# Designing a nanobody against DegU

The target is the transcriptional regulatory protein DegU from Bifidobacterium bohemicum.

Target sequence: MRTPQLIAAIHSVAQGDAILTPRVTRQVIERGVPRALPAAQREHIRALFSTLSPREADIARLIADGLSNAEIADRLVIQQASVRRNVSRILAKLGLRDRVQIAVEWYRSGM

Starting nanobody, numbered sequentially rather than by an antibody scheme: QVQLQESGGGLVQPGGSLRLSCAASGTISSIKIMGWYRQAPGKERELVASILSNGSTLYAESVEGRFTISRDNVKNTLYLQMNSLKPEDTAMYYCRDIASGSWGQGTQVTVSS

Predicted complex (target, then binder):
């Protein structure tokens, strides 16, 4: 995906018009496209990410890296059901609606 | 060690309002980030709102525009003003010092007609 198409995809997700796929999420991270937030908001979001357990933080990072639940399960040598439970816990702890928002907030906070 | 005590829960009709309070005390000199969480039966304990020492606030989408988190640094008290309450807001509400990980004992909020 070229940089202009990637930027358009990010804007579509931010406006709620599209859902980030694992591939698009990975491309956002690999290209380092900045998503600036005011410093206070970045600090706040990072503090919330610090409430995750080590396992939850690993899963959140892998979601932000663009991995699917199956890929995360294989990587961590756990069942997909366990990945789904951890994602549910991450969403609850962060007050987020869906797993795509985990990746978006990870990127926007500069994790 | 931070000690947290919630109050202000109760039974309220849909559309009503409640104000939760959380008194913080103890020997920890800095409480950098605090939050309100809630847990309905059979569900994960979820973040409702959080406030950082610099005044930044964040809200879960489900409560944005209806709930307001605030703190009084002189009294070391965290507040949650809950307006336009809905039955789905029924839960045990917990205060948390996010920095230390300490939890209060919780206060029940029940929204039913």
């Amino acid at each position: 995906m070229r940089t202009p198409q990637l930027i358009a995809a990010i804007h579509s997700v931010a406006q709620g018009d599209a859902i980030l796929t694992p591939r698009v999420t990975r491309q956002v991270i690999e290209r380092g496209v900045p998503r600036a937030l005011p410093a206070a908001q970045r600090e706040h979001i990072r503090a919330l990410f610090s409430t995750l357990s080590p396992r939850e933080a690993d899963i959140a990072r892998l979601i932000a890296d663009g991995l699917s639940n199956a890929e995360i399960a294989d990587r961590l040598v756990i069942q997909q059901a366990s990945v789904r439970r951890n994602v549910s816990r991450i969403l609850a702890k962060l007050g987020l609606r869906d797993r795509v928002q985990i990746a978006v907030e990870w990127y926007r906070s500069g994790m | 060690q931070v000690q947290l005590q919630e109050s202000g829960g109760g039974l309220v009709q849909p559309g009503g309002s409640l104000r939760l309070s959380c008194a913080a005390s103890g020997t920890i000199s800095s409480i950098k980030i605090m939050g309100w969480y809630r847990q309905a039966p059979g569900k994960e304990r979820e973040l409702v709102a959080s406030i950082l020492s610099n005044g930044s606030t964040l809200y879960a989408e489900s409560v944005e525009g209806r709930f307001t988190i605030s703190r009084d640094n002189v009294k070391n008290t965290l507040y949650l003003q809950m307006n336009s309450l809905k039955p789905e807001d029924t839960a045990m509400y917990y205060c948390r010092d996010i920095a230390s990980g300490s939890w209060g004992q919780g206060t029940q909020v029940t929204v039913s007609s």

All structures and binding changes here are computed predictions, not laboratory measurements.

## Mutant 1

What is the predicted effect of the nanobody substitutions N54→T and L58→D? Decline, and a steep one.

In CDR2, L58 rests against target H44, while N54 grazes target A40 and E43. The mutant has no reliable placement. Burying a charge at 58 may be costly, but the two effects cannot be separated. The starting design remains the baseline.

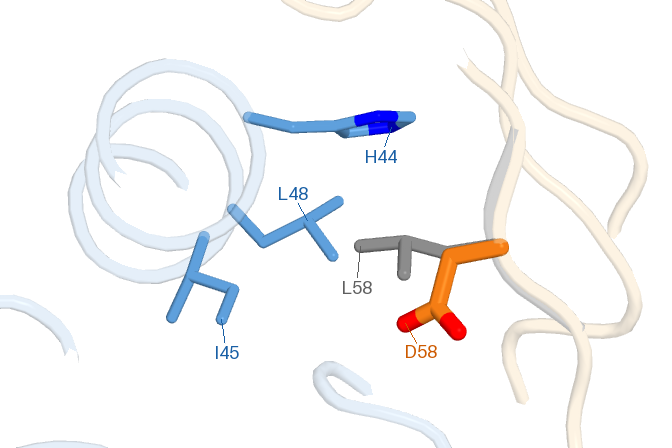
L58→D overlaid on the baseline pose near target H44, I45 and L48, with the old side chain gray, the new one orange and target residues blue. Dashes in these pictures mark polar contacts in a single prediction; a bond that most other predictions lack is treated as absent in the text.

## Mutant 2

Is L58→F likely to improve, impair or maintain binding? It likely improves it.

Phenylalanine keeps the contact with target H44 and also reaches target L48, suggesting that the larger ring fills this hydrophobic patch better. Nanobody framework residue E61 also gains a hydrogen bond to target Q101. F58 joins the baseline.

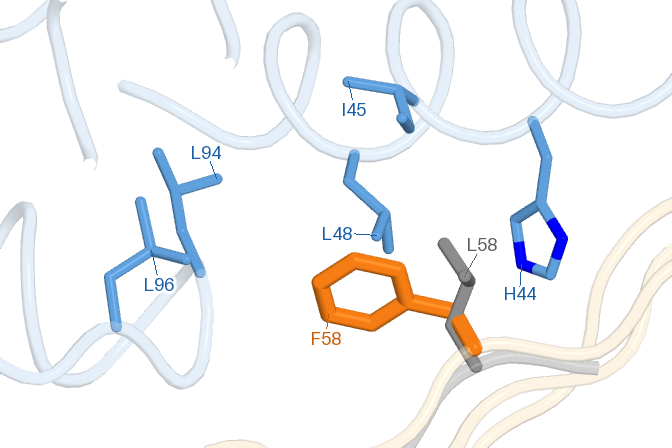
L58→F beside target H44, I45, L48, L94 and L96.

## Mutant 3

The I51→F mutant binds better than the baseline: agree or disagree? Disagree; it is predicted to be about equal.

Either side chain at this CDR2 position only brushes target H44, so the extra bulk seems to add little. Nanobody N54 settles against target A40, without evident benefit. I51 stays.

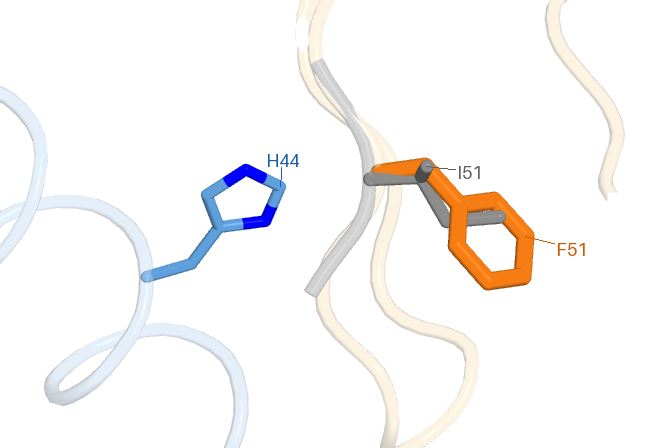
I51→F near target H44.

## Mutant 4

Which word describes the predicted effect of N54→M with F58→T? Decline, by a wide margin.

The model cannot place this mutant dependably. Short, polar threonine probably cannot cover target H44 and L48 as F58 does, though the change at 54, beside target A40, may contribute. Neither substitution is kept.

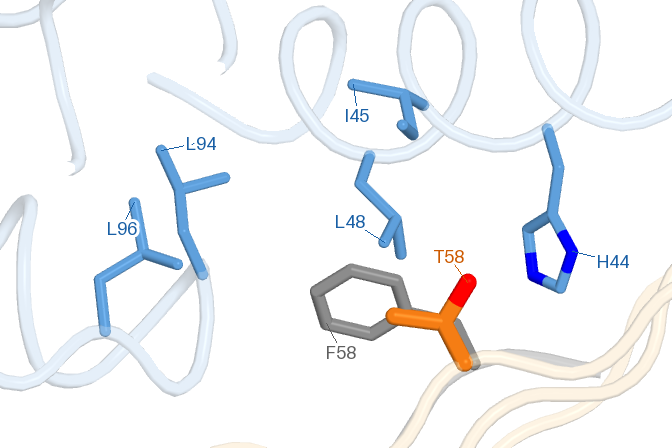
F58→T overlaid on the baseline pose near target H44, L48 and L94.

## Mutant 5

Should S56→R improve, impair or maintain binding? It likely impairs it severely.

S56, in CDR2, makes two hydrogen bonds with target H44, one involving backbone. With arginine, no convincing complex forms, plausibly because a long, charged side chain cannot reproduce that close fit. S56 stays.

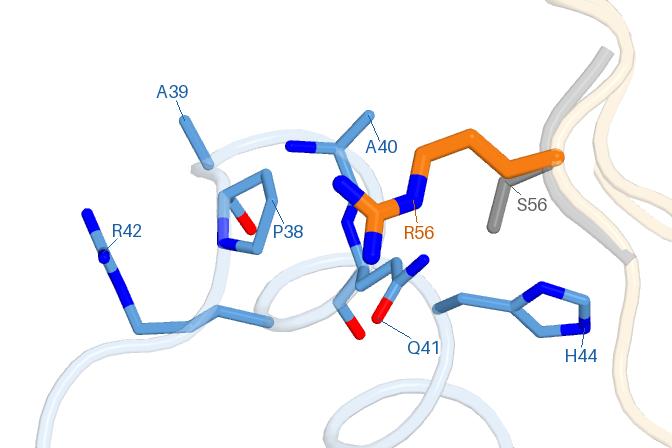
S56→R overlaid on the baseline pose near target A40, Q41 and H44.

## Mutant 6

Would you agree that S50→F with L52→D makes a better binder? No; it is predicted to bind far worse.

In CDR2, S50 hydrogen-bonds to target H44, and L52 lies against target E43 and H44. The mutant's position is uncertain. Losing the hydroxyl or putting an acid beside target E43 could each be responsible. Both substitutions are dropped.

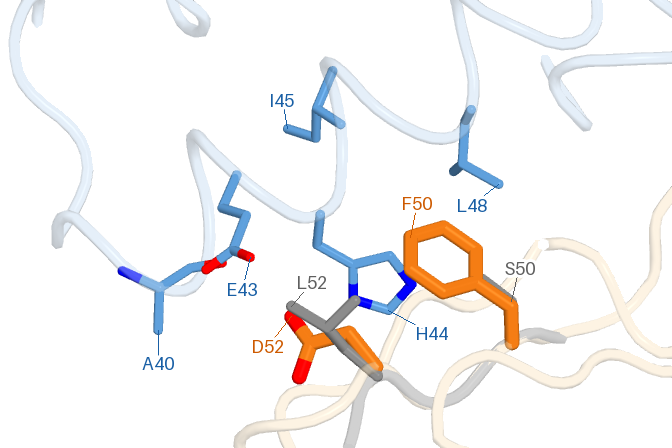
S50→F and L52→D overlaid on the baseline pose near target E43, H44 and L48.

## Mutant 7

What verdict sums up the prediction for S50→P with F58→Y? Decline, a large one.

No trustworthy pose emerges. Proline cannot make the S50 hydrogen bond to target H44 and may distort the strand, while tyrosine brings a hydroxyl to the patch around target L48. Neither can be blamed alone, and the baseline stands.

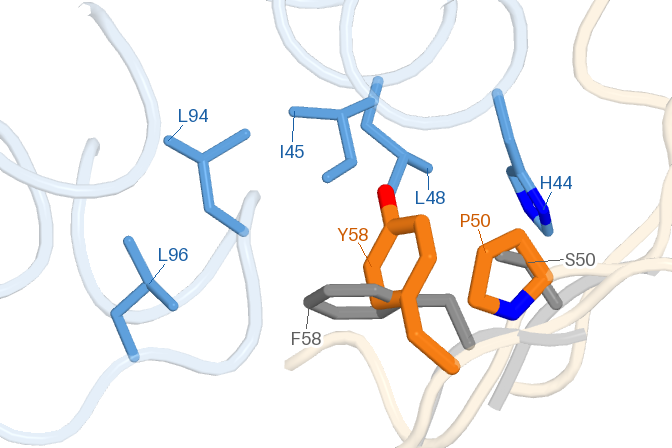
S50→P and F58→Y overlaid on the baseline pose near target H44, L48 and L94.

## Mutant 8

Do you expect L52→Q with S56→N to improve, impair or maintain binding? The pair likely impairs it greatly.

Both original residues touch target H44, and the mutant lacks a settled pose. Amides can form hydrogen bonds, but perhaps not with the geometry that serine provides. The pair is discarded.

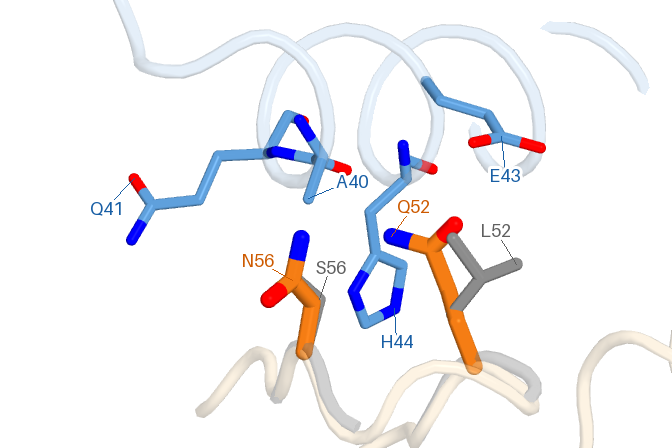
L52→Q and S56→N overlaid on the baseline pose near target A40, E43 and H44.

## Mutant 9

S53→N gives a better binder: agree or disagree? Disagree; predicted binding is about the same.

Neither residue at this CDR2 position touches the target consistently, which probably explains the tolerance. S53 stays.

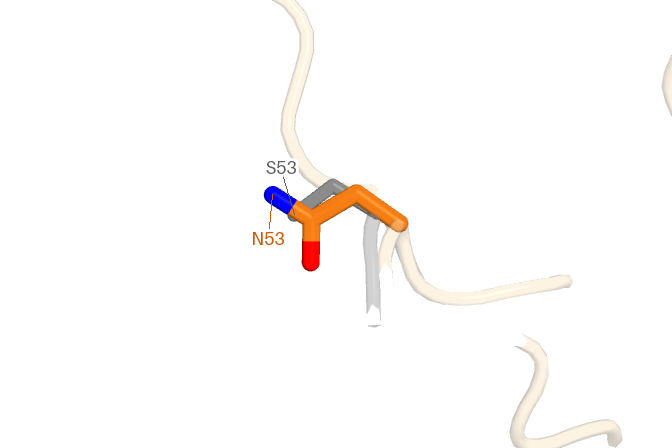
S53→N, with no target residue close enough to be drawn.

## Mutant 10

What do I33→G and R96→T do to predicted binding? Decline, and sharply.

I33, in CDR1, leans on target H44 and A47, while R96, in CDR3, skims target T51. The mutant cannot be placed with confidence. Glycine removes a hydrophobic side chain entirely, a plausible cause that the pair does not isolate. Neither is kept.

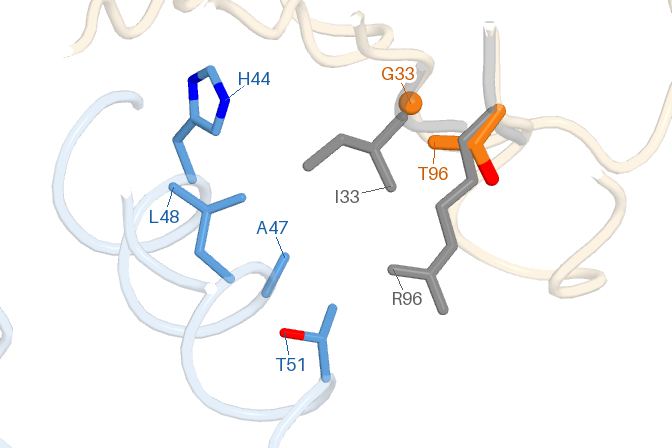
I33→G and R96→T overlaid on the baseline pose near target H44, A47 and T51.

## Mutant 11

Is F58→M with I98→S likely to improve, impair or maintain binding? It likely impairs it heavily.

Methionine retains target H44 and L48 and adds I45. In CDR3, serine keeps a faint contact with target T51 but gives up one with L48. Nanobody I33 gains target L48, N54 hydrogen-bonds to target E43, and A60 loses target G95. These contacts do not explain so large a drop. The baseline is unchanged.

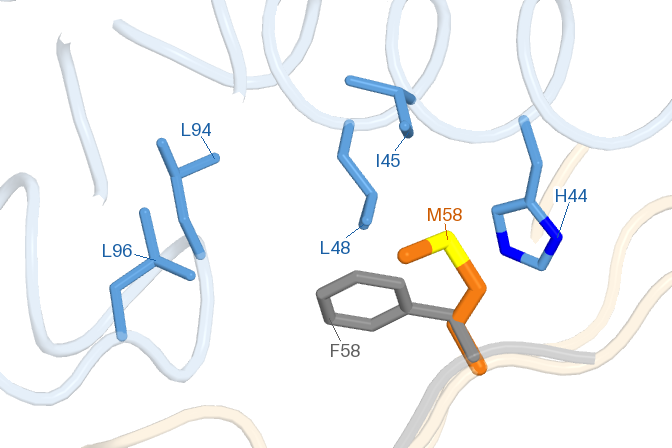
F58→M beside target H44, I45 and L48.

## Mutant 12

Would you agree that F58→H outperforms the baseline? No; it is predicted to bind about equally.

Histidine keeps target H44 and L48, adds I45 and hydrogen-bonds to the backbone of target L94. A flat ring seems to suit this site, with the new bond perhaps offsetting the cost of burying polar atoms. F58 stays.

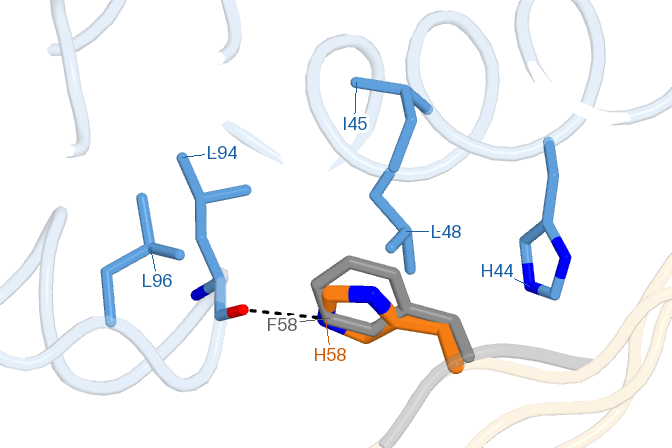
F58→H beside target H44, I45, L48 and L94.

## Mutant 13

Which word captures the predicted effect of S50→A with I51→R? Decline, a severe one.

The model finds no dependable arrangement. Alanine lacks the hydroxyl that bonds to target H44, and arginine puts a charge at the barely engaged position 51, possibly disturbing the fold. Either could matter, and both are dropped.

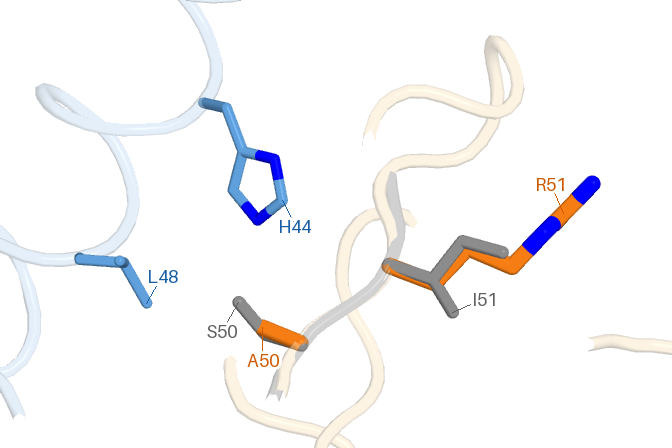
S50→A and I51→R overlaid on the baseline pose near target H44 and L48.

## Mutant 14

Should S50→Y with S56→Q improve, impair or maintain binding? It likely impairs it badly.

Both serines that hydrogen-bond to target H44 give way to larger residues, and the pose becomes unreliable. Crowding around that histidine is a reasonable guess. The serines stay.

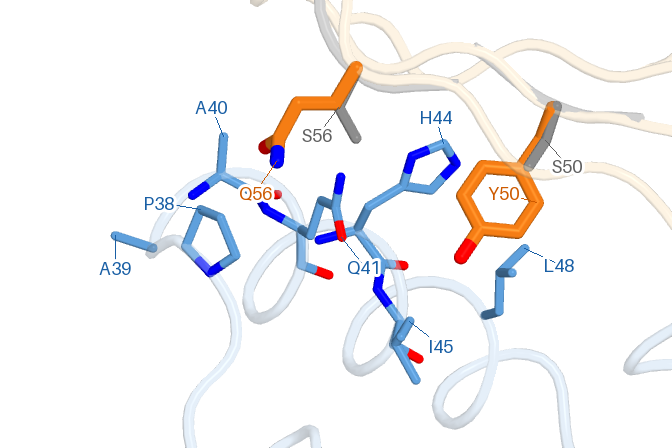
S50→Y and S56→Q overlaid on the baseline pose near target Q41, H44 and L48.

## Mutant 15

The S56→A mutant is a better binder: agree or disagree? Disagree; it is predicted to be far worse.

Alanine removes only the hydroxyl, yet no well-defined complex remains. Small size is apparently not enough, and the side-chain hydrogen bond to target H44 seems important. S56 is retained.

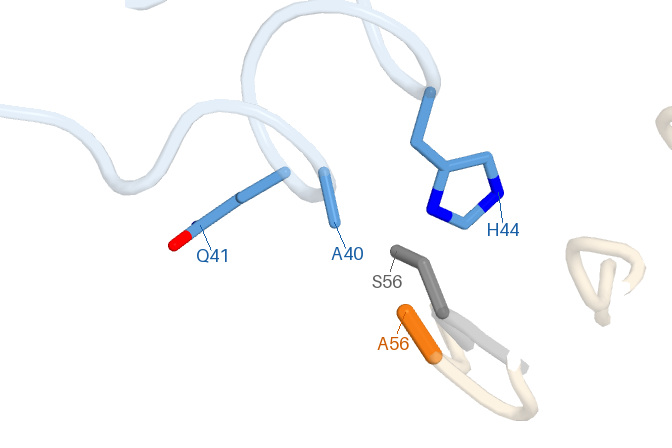
S56→A near target A40, Q41 and H44.

## Mutant 16

What verdict describes the prediction for S30→R with L52→Y? Decline, a large one.

The mutant's placement is doubtful. S30, in CDR1, has no lasting target contact, so suspicion falls on bulky tyrosine crowding target E43 and H44, though this is not tested alone. Neither is adopted.

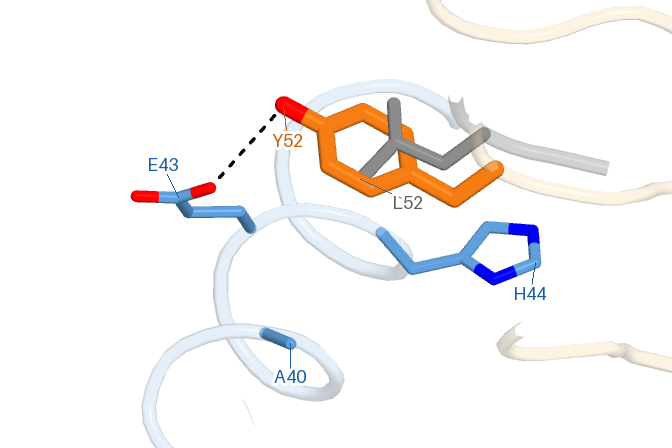
L52→Y near target A40, E43 and H44.

## Mutant 17

Do you expect I51→L with L52→A to improve, impair or maintain binding? The pair likely improves it.

Position 51 still only brushes target H44. Alanine at 52 keeps target H44 but releases E43, and nanobody I98 now rests on target T51. A smaller residue may let the nanobody seat more closely, but neither substitution earns the credit alone. Both join F58 in the baseline.

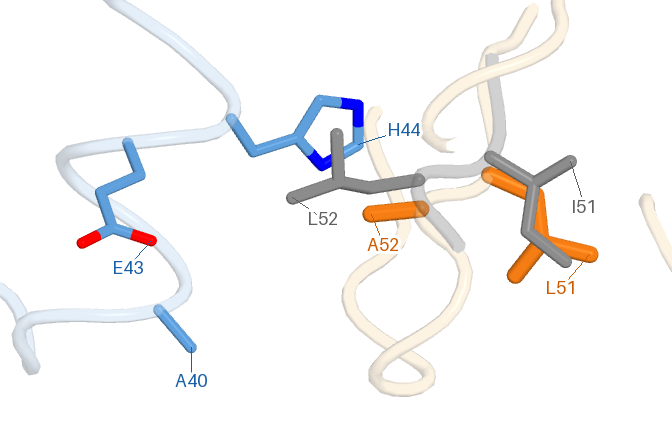
I51→L and L52→A beside target A40, E43 and H44.

## Mutant 18

Would you agree that F58→A makes a better binder? No; it is predicted to bind far worse.

In the current baseline, F58 lies against target L48. With only a methyl group there, no credible pose is found, suggesting that this patch needs filling. F58 stays.

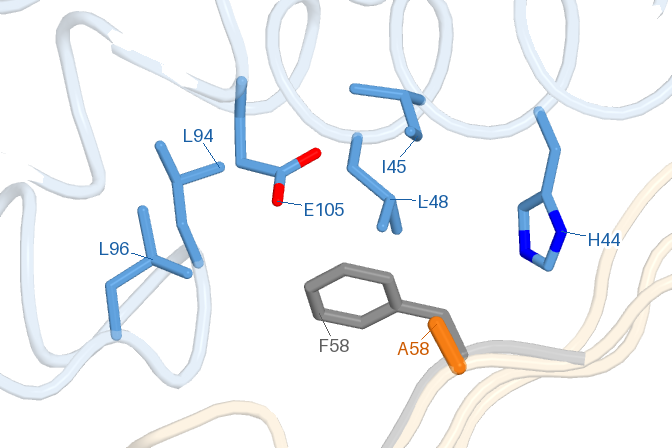
F58→A overlaid on the baseline pose near target H44, L48 and L94.

## Mutant 19

What is the predicted effect of S56→Y? Decline, a steep one.

Tyrosine lies against target Q41 and H44 but loses both hydrogen bonds to H44, and nanobody I98 loses target T51. The added surface apparently cannot replace those bonds. S56 stays.

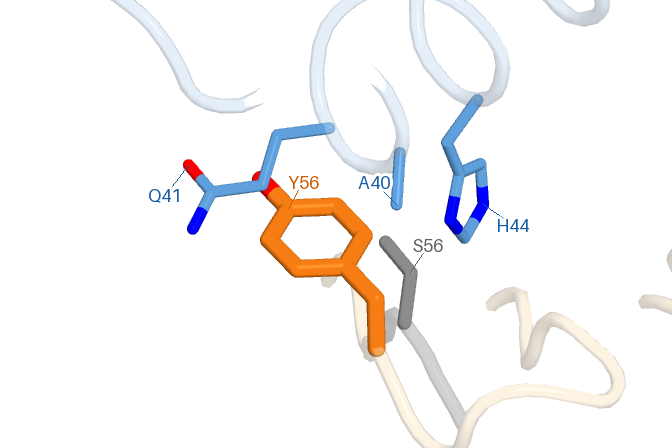
S56→Y beside target A40, Q41 and H44.

## What the predictions favor

The best design is mutant 17, carrying I51→L, L52→A and L58→F. It has a confidently modelled interface and is predicted to bind far better than the start.

Final sequence: QVQLQESGGGLVQPGGSLRLSCAASGTISSIKIMGWYRQAPGKERELVASLASNGSTFYAESVEGRFTISRDNVKNTLYLQMNSLKPEDTAMYYCRDIASGSWGQGTQVTVSS

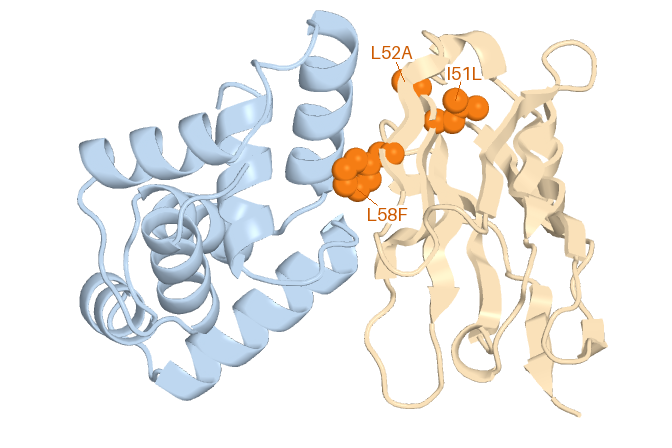
The final complex, with the target pale blue, the nanobody pale orange and side chains that differ from the start as orange spheres.

The predictions favor surrounding target H44 with nanobody I33 and small residues at 50, 52 and 56. Serine at 56 has the clearest support, since alanine, arginine and tyrosine each fare far worse. Serine at 50 and alanine at 52 also look suitable, although these positions change only in pairs. Position 58 favors a ring, phenylalanine or histidine, against target L48.

The framework, untested by substitution, supplies much of the remaining interface. Nanobody L47 contacts target L48 and L94 and makes a backbone hydrogen bond with target A92, while nanobody E44 and E61 form salt bridges with target R89 and R97. In CDR3, R96 and I98 cover target T51.

Positions 51 and 53 tolerate some change. The predictions argue against losing the serine hydroxyls, crowding target H44 or leaving too little side chain at 58.